# Substitutions in a minibinder against dihydrofolate reductase

The target is dihydrofolate reductase from Micrococcaceae.

Target sequence: MSPTHRSGTEQRMVGAIWAQTTDGVIGDAGTMPWQVPEDLAHFKRITEGHPVIMGRRTWESFPEKFRPLPGRTNIVLTSDAPAHDRLRAAGAQPASSLEQALELAERAAGSEEIWIIGGGKVYAETLHLIDTAIITVLDLNLDGDTRAPELGAQFTCSLSDPAEGWHTSKTNTGYRFESWQRTKDLTK

Starting binder sequence: SEMSEEEKAFVEKAKEHVKKVMKDYEVEDEEEINDILPDVEFYADMKFPILKKKGIKFSDLSEEELDHIIEEAIAIAEELIKSKR

A model of the two together, with the target as the first chain:
Amino acid sequence: MSPTHRSGTEQRMVGAIWAQTTDGVIGDAGTMPWQVPEDLAHFKRITEGHPVIMGRRTWESFPEKFRPLPGRTNIVLTSDAPAHDRLRAAGAQPASSLEQALELAERAAGSEEIWIIGGGKVYAETLHLIDTAIITVLDLNLDGDTRAPELGAQFTCSLSDPAEGWHTSKTNTGYRFESWQRTKDLTK
Amino acid sequence: SEMSEEEKAFVEKAKEHVKKVMKDYEVEDEEEINDILPDVEFYADMKFPILKKKGIKFSDLSEEELDHIIEEAIAIAEELIKSKR
């Protein structure tokens, strides 16, 4: 196979990863801090070594000494041109559009997987592009204005861990990991 | 915003507890430690700005609540160790 046959969506996976409550809350300001420690470990396992795309508020939600997320090319969507120089100085790659963000991600190390990591507006705007959603479901209630995008009938849950019910976190919160895959076009 | 000196000191305490647990799992190799411990620190560092945004100061946390944060830090290390075995 030659490099010229490698296309974005056919040989490359774009995924989204988030945690939500059972009723779909993904947090305040479009992100949910890792509510259970097992979820941070899961997030690292999934995203490490691959480019990640996020909005500016998600970037700002990380403590400065952990920005950029290590071992991952950090791409930050913002139309705020003054912020671009500061983002570059901090080790991020700014992008003014989703198209630019994807171009940056495709050139990054580990680009066979590209991960959308938040916030809620970015998940909603990228839903049409993703092949996979990796969702942590938390058996708890949180106050929050930001909700996960609705995946719709084009996605099916291909894996649940555990297969039924919940893991119990060391913090006594129920949680499970779900993998959702885009299916074939069901029309026509 | 920046963590207070109290919060920083607590994070260092949590890291020391995690190192003891890693030793119990026979994780003493520098490469393994450097792959795990920064994530533990990241998790701990995230707790305090989030609590502050909700109006909860470090001084409002009970010893039990602080011990639970240490337990969470240990759980991260344990999950990361399991993922490599």

Every structure and every effect on binding described here comes from computation, not experiment.

Trial 1. Changing binder His68 to Gln, in helix 3, is predicted to boost binding greatly. The histidine has no lasting contact with the target, whereas the glutamine forms a hydrogen bond to the backbone of target Lys170. Its flexible, amide-tipped side chain probably reaches a loop backbone that the stiffer histidine cannot meet at a good angle. This variant becomes the baseline, the design on which the next substitution is made.

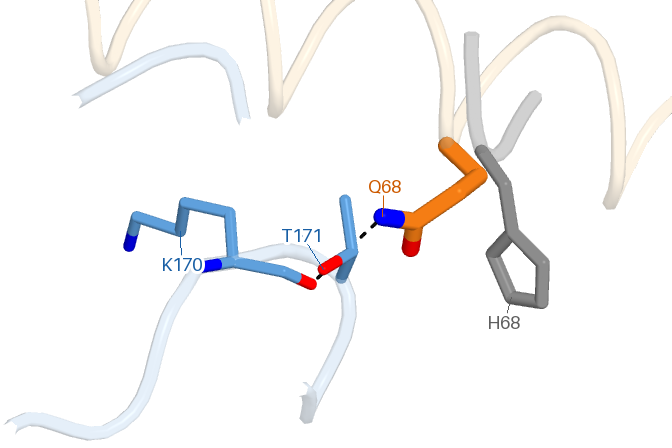
Binder His68 to Gln beside target Lys170 and Thr171, with the old side chain in gray, the new one in orange and target residues in blue. In every panel, a dashed line is a polar contact in that particular model; the text counts only contacts that most of the models share.

Trial 2. Leu80 to Phe, in binder helix 3, gives a far poorer predicted binder. The leucine rests against Ala41 and Lys44 on a target helix, but with phenylalanine the model cannot place the binder reliably. A rigid aromatic ring may be too bulky where the helices meet. The baseline keeps Leu80.

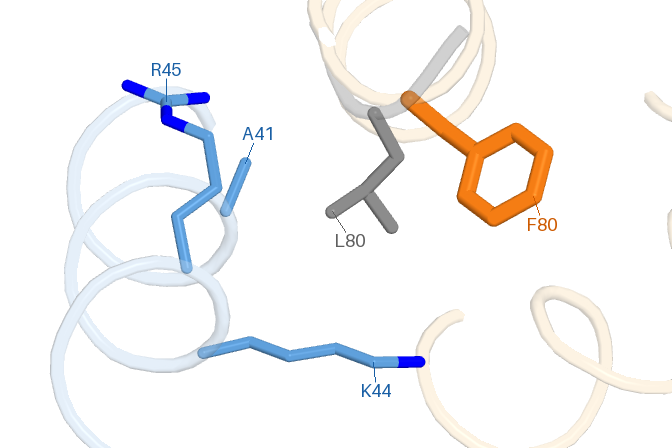
Binder Leu80 to Phe, overlaid on the earlier pose, with target Ala41, Lys44 and Arg45.

Trial 3. The substitution of Ile76 to Leu, also in binder helix 3, is computed to be favorable. Isoleucine touches only target Pro37, while leucine also reaches Leu40 and Ala41. Moving the branch point farther from the backbone seems to fit the same nonpolar volume better against the target helix. Elsewhere, binder Tyr43 and Ile50 pick up target Gln35, while binder Phe42 and Asp45 give up some contacts. Leu76 joins the baseline.

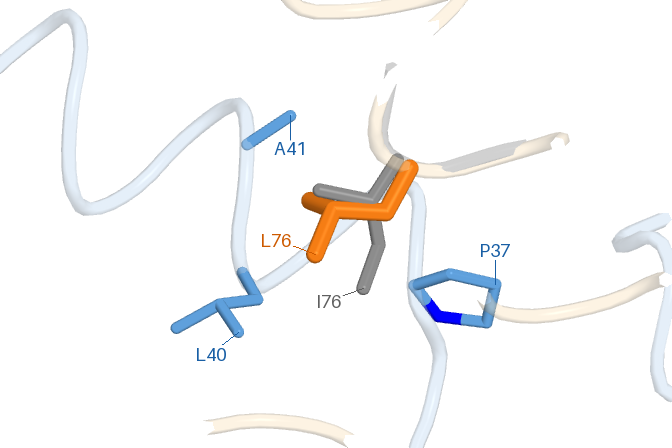
Binder Ile76 to Leu, shown with target Pro37, Leu40 and Ala41.

Trial 4. With Ile36 to Gln in helix 2, the binder is much less likely to bind, by the model. The isoleucine has no persistent target contact and the variant has no dependable pose, so contacts do not explain the result. One possibility is that Ile36 supports the binder's own hydrophobic core, which a polar amide would unsettle. Ile36 stays.

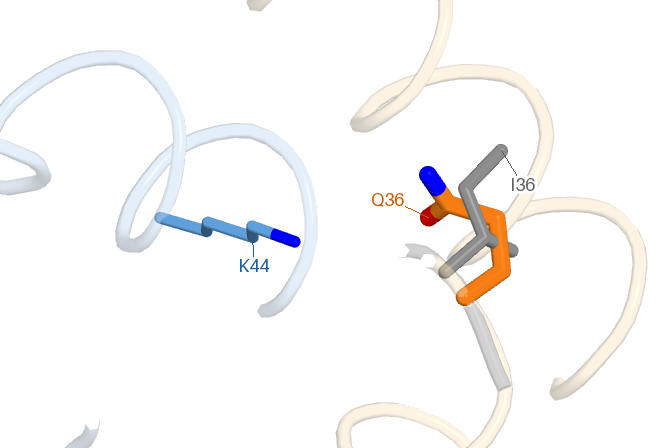
Binder Ile36 to Gln, superimposed on the earlier pose, with target Lys44.

Trial 5. Tyr43 to Thr, in binder helix 2, is predicted to diminish binding sharply. The tyrosine lies across target Gln35, Pro37 and Leu40 and shares a backbone hydrogen bond with Gln35. Threonine retains only Leu40, and the hydrogen bond from binder Gln68 to target Lys170 also disappears. The short side chain apparently cannot cover the surface that the ring does, and new salt bridges elsewhere do not compensate. The baseline retains Tyr43.

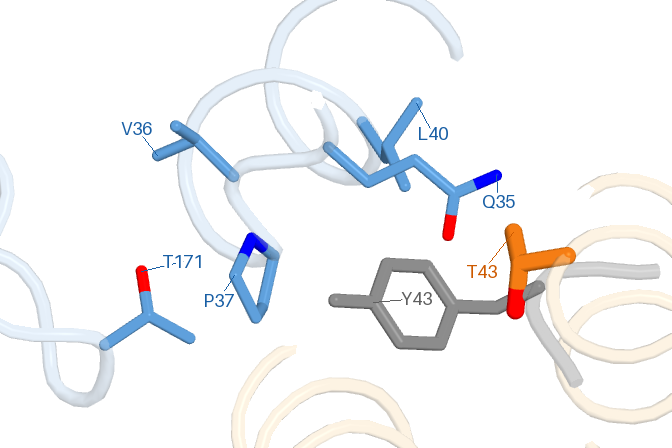
Binder Tyr43 to Thr among target Gln35, Val36, Pro37, Leu40 and Thr171.

Trial 6. Changing Asp35 to Ser in binder helix 2 leaves predicted binding about the same. The aspartate makes a salt bridge and a backbone hydrogen bond with target Lys44, but it also sits near the negative charge of target Glu48. Serine engages neither residue, so the lost attraction and the relieved repulsion may roughly cancel. A new salt bridge between binder Glu79 and target Arg45 could also help. Asp35 remains.

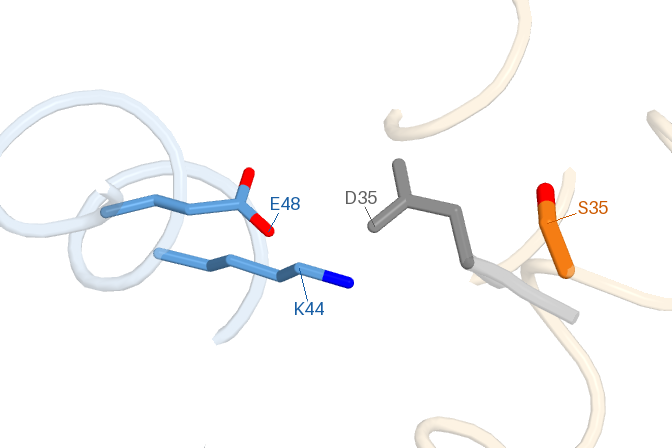
Binder Asp35 to Ser, with target Lys44 and Glu48.

Trial 7. Pro38 to Tyr, in binder helix 2, yields a better predicted binder. Proline only grazes target Phe66, whereas tyrosine settles against both Phe66 and Pro70. Aromatic rings pair well with phenylalanine and proline, which may explain the gain, and removing a proline could also steady the helix. Binder Lys54 gains a hydrogen bond to the backbone of target Pro33, and binder Met46 takes over target Leu40 from binder Phe42, which now reaches target Leu69. Tyr38 is carried forward.

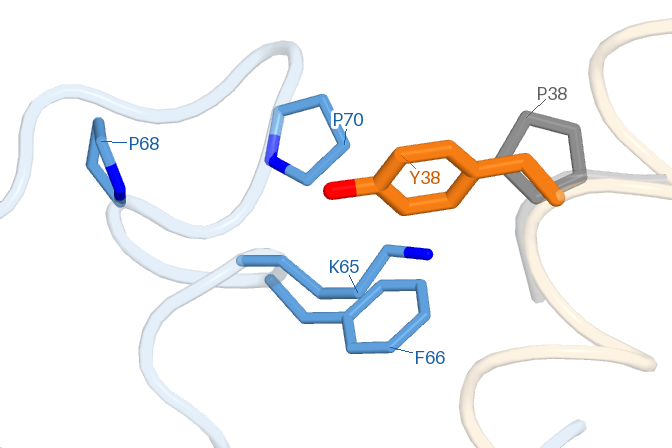
Binder Pro38 to Tyr beside target Lys65, Phe66, Pro68 and Pro70.

Trial 8. Lys53 to Arg, in binder helix 2, is computed to be roughly neutral. The lysine merely brushes target Ala29 and Thr31, and the arginine, which keeps the positive charge, finds no regular partner. Binder Lys54 loses its hydrogen bond to target Pro33, suggesting that this bond contributes little. The baseline is unchanged.

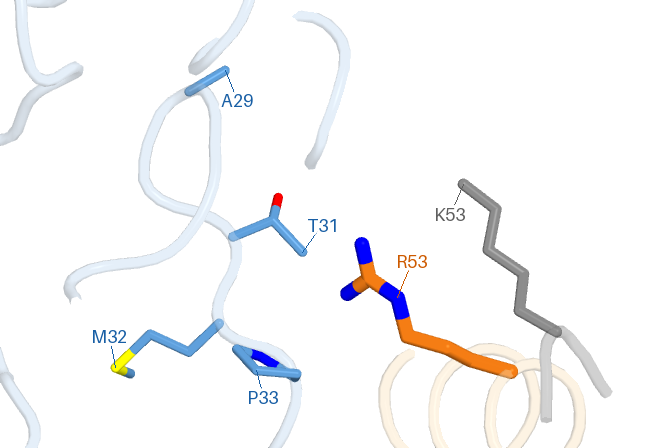
Binder Lys53 to Arg, with target Ala29, Thr31, Met32 and Pro33.

Trial 9. The substitution of Glu71 to Trp in binder helix 3 is computed to be unfavorable. Both side chains lie against target Lys170, so the large ring finds no new partner while removing a negative charge that may suit the lysine. Binder Lys53 gains a salt bridge to target Asp28, while binder Met46 and Lys54 lose target Leu40 and Pro33, respectively. These shifts do not clearly account for the result. Glu71 is kept.

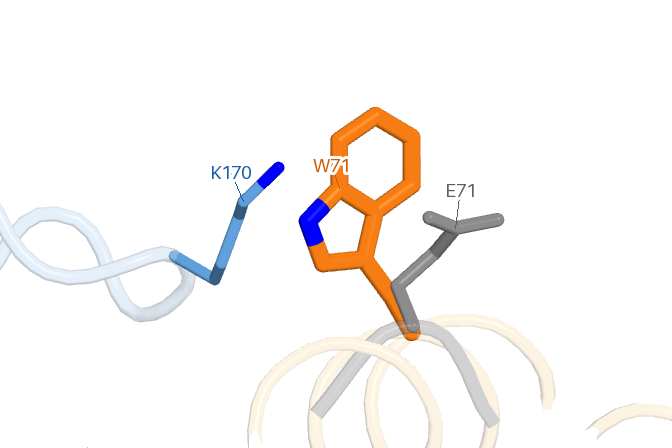
Binder Glu71 to Trp next to target Lys170.

Trial 10. Glu79 to Arg, in helix 3, makes the binder less likely to bind, by the model. Arginine preserves the glutamate's packing against target Glu38 and Ala41 and adds a hydrogen bond to target Tyr175. Contacts shift along binder helix 2, however, where Tyr43 no longer leans on target Gln35. Those shifts, or a positive charge placed near target Arg45, may outweigh the added bond, though the cause is uncertain. The baseline keeps Glu79.

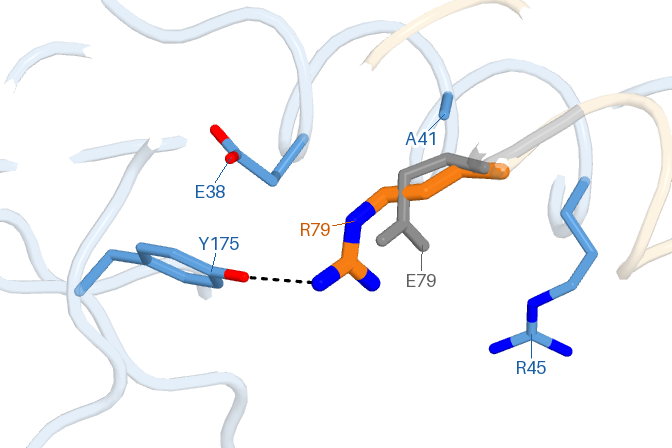
Binder Glu79 to Arg among target Glu38, Ala41, Arg45 and Tyr175.

Trial 11. Predicted binding hardly changes with Phe42 to Met in binder helix 2. The phenylalanine nestles among target Phe62, Pro63, Phe66 and Leu69, while methionine holds only Phe66. The contacts do not explain why this loss costs so little, although a flexible nonpolar chain against Phe66 may supply much of what the position needs. Phe42 stays in the baseline.

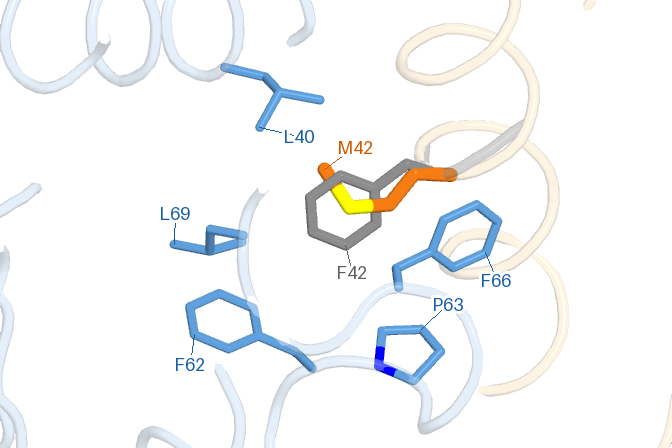
Binder Phe42 to Met, with target Leu40, Phe62, Pro63, Phe66 and Leu69.

Trial 12. Changing Glu41 to Lys in binder helix 2 is predicted to diminish binding severely. The glutamate forms a salt bridge with target Lys65 and lies against target Phe66. With lysine, the binder adopts a different pose, in which the new side chain only skims target Leu159. Reversing the charge probably turns attraction to Lys65 into repulsion and disfavors the original arrangement. Glu41 is retained.

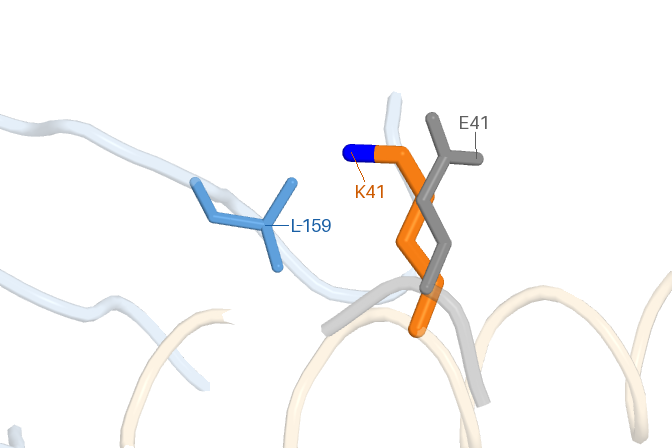
Binder Glu41 to Lys, with the old binder overlaid on the new pose near target Leu159.

Trial 13. Lys52 to Arg, in binder helix 2, gives neither a better nor a poorer predicted binder. Neither side chain stays in contact with the target, and no other contacts change. This is consistent with exchanging similar positive residues away from the interface. The substitution is not carried forward.

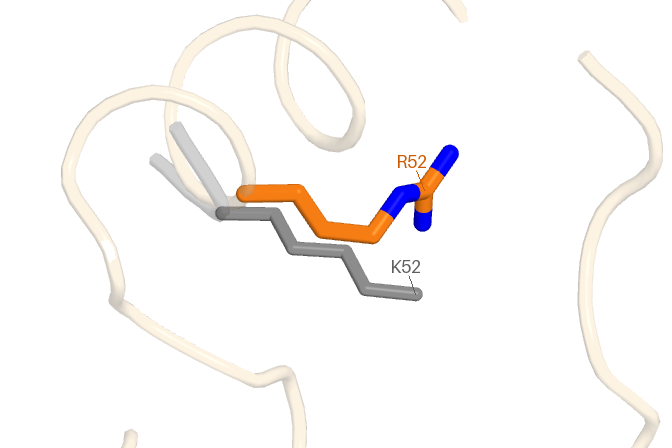
Binder Lys52 to Arg, with no target residue close enough to be drawn.

Trial 14. With Ser83 to Asp in helix 3, the binder is about as likely to bind as the baseline, by the model. Aspartate keeps the serine's contact with target Arg45 and adds a salt bridge to it, while binder Lys53 gains a hydrogen bond to the backbone of target Asp28. So near the binder's end, the charge pair is probably exposed to water, which would limit its value. Ser83 remains.

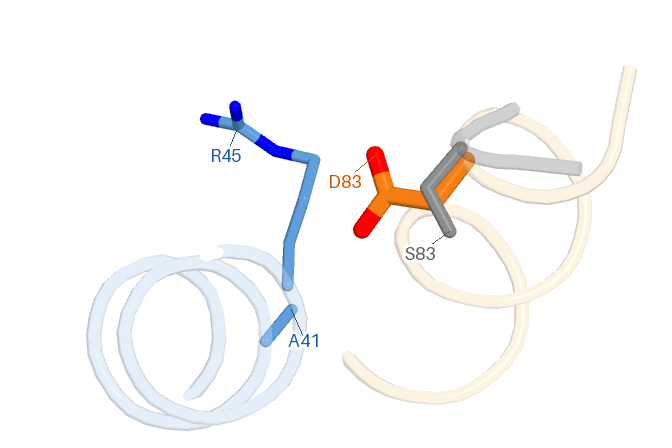
Binder Ser83 to Asp beside target Ala41 and Arg45.

Trial 15. Leu76 to Trp, in binder helix 3, is computed to be strongly unfavorable. Leucine fits against target Pro37, Leu40 and Ala41, but the model finds no trustworthy placement for the tryptophan variant. Taken with the earlier comparison of isoleucine and leucine, this suggests a snug site that is sensitive to shape and has no room for an indole ring. The baseline keeps Leu76.

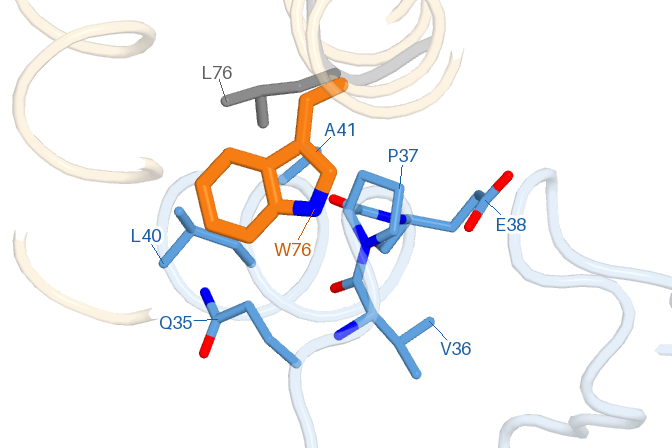
Binder Leu76 to Trp, overlaid on the earlier pose, with target Gln35, Val36, Pro37, Glu38, Leu40 and Ala41.

The best design overall is the baseline reached in trial 7, which combines His68 to Gln, Ile76 to Leu and Pro38 to Tyr. It is a far better predicted binder than the starting design, and its interface is modelled with confidence.

Final binder sequence: SEMSEEEKAFVEKAKEHVKKVMKDYEVEDEEEINDILYDVEFYADMKFPILKKKGIKFSDLSEEELDQIIEEAIALAEELIKSKR

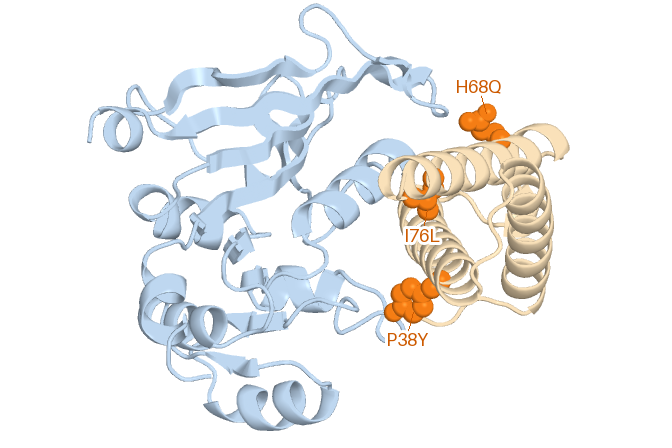
The whole final complex, with the target in pale blue, the binder in pale orange and the side chains that differ from the start as orange spheres.

Against this target, the predictions favor large aromatic or nonpolar side chains along binder helix 2. Tyr38 covers target Phe66 and Pro70, and Tyr43 spans target Gln35, Pro37 and Leu40, while binder position 42 accepts either phenylalanine or methionine. Along binder helix 3 they favor moderate size, with leucines at positions 76 and 80 against the target helix around Ala41, and a glutamine at position 68 to hydrogen-bond with the backbone of target Lys170.

The predictions also favor a negative charge at binder position 41, opposite target Lys65, and prefer glutamate to the alternatives tried at positions 71 and 79. Binder Asp39 pairs with target Lys44 in the model, but its importance is untested. The substitutions tried at binder positions 35, 52, 53 and 83 make little computed difference, even when a salt bridge comes or goes. The changes to avoid in the binder, by the model, are bulky rings at 76 or 80, a short side chain at 43, a positive charge at 41, and a polar replacement for Ile36, which appears to matter without any lasting contact with the target.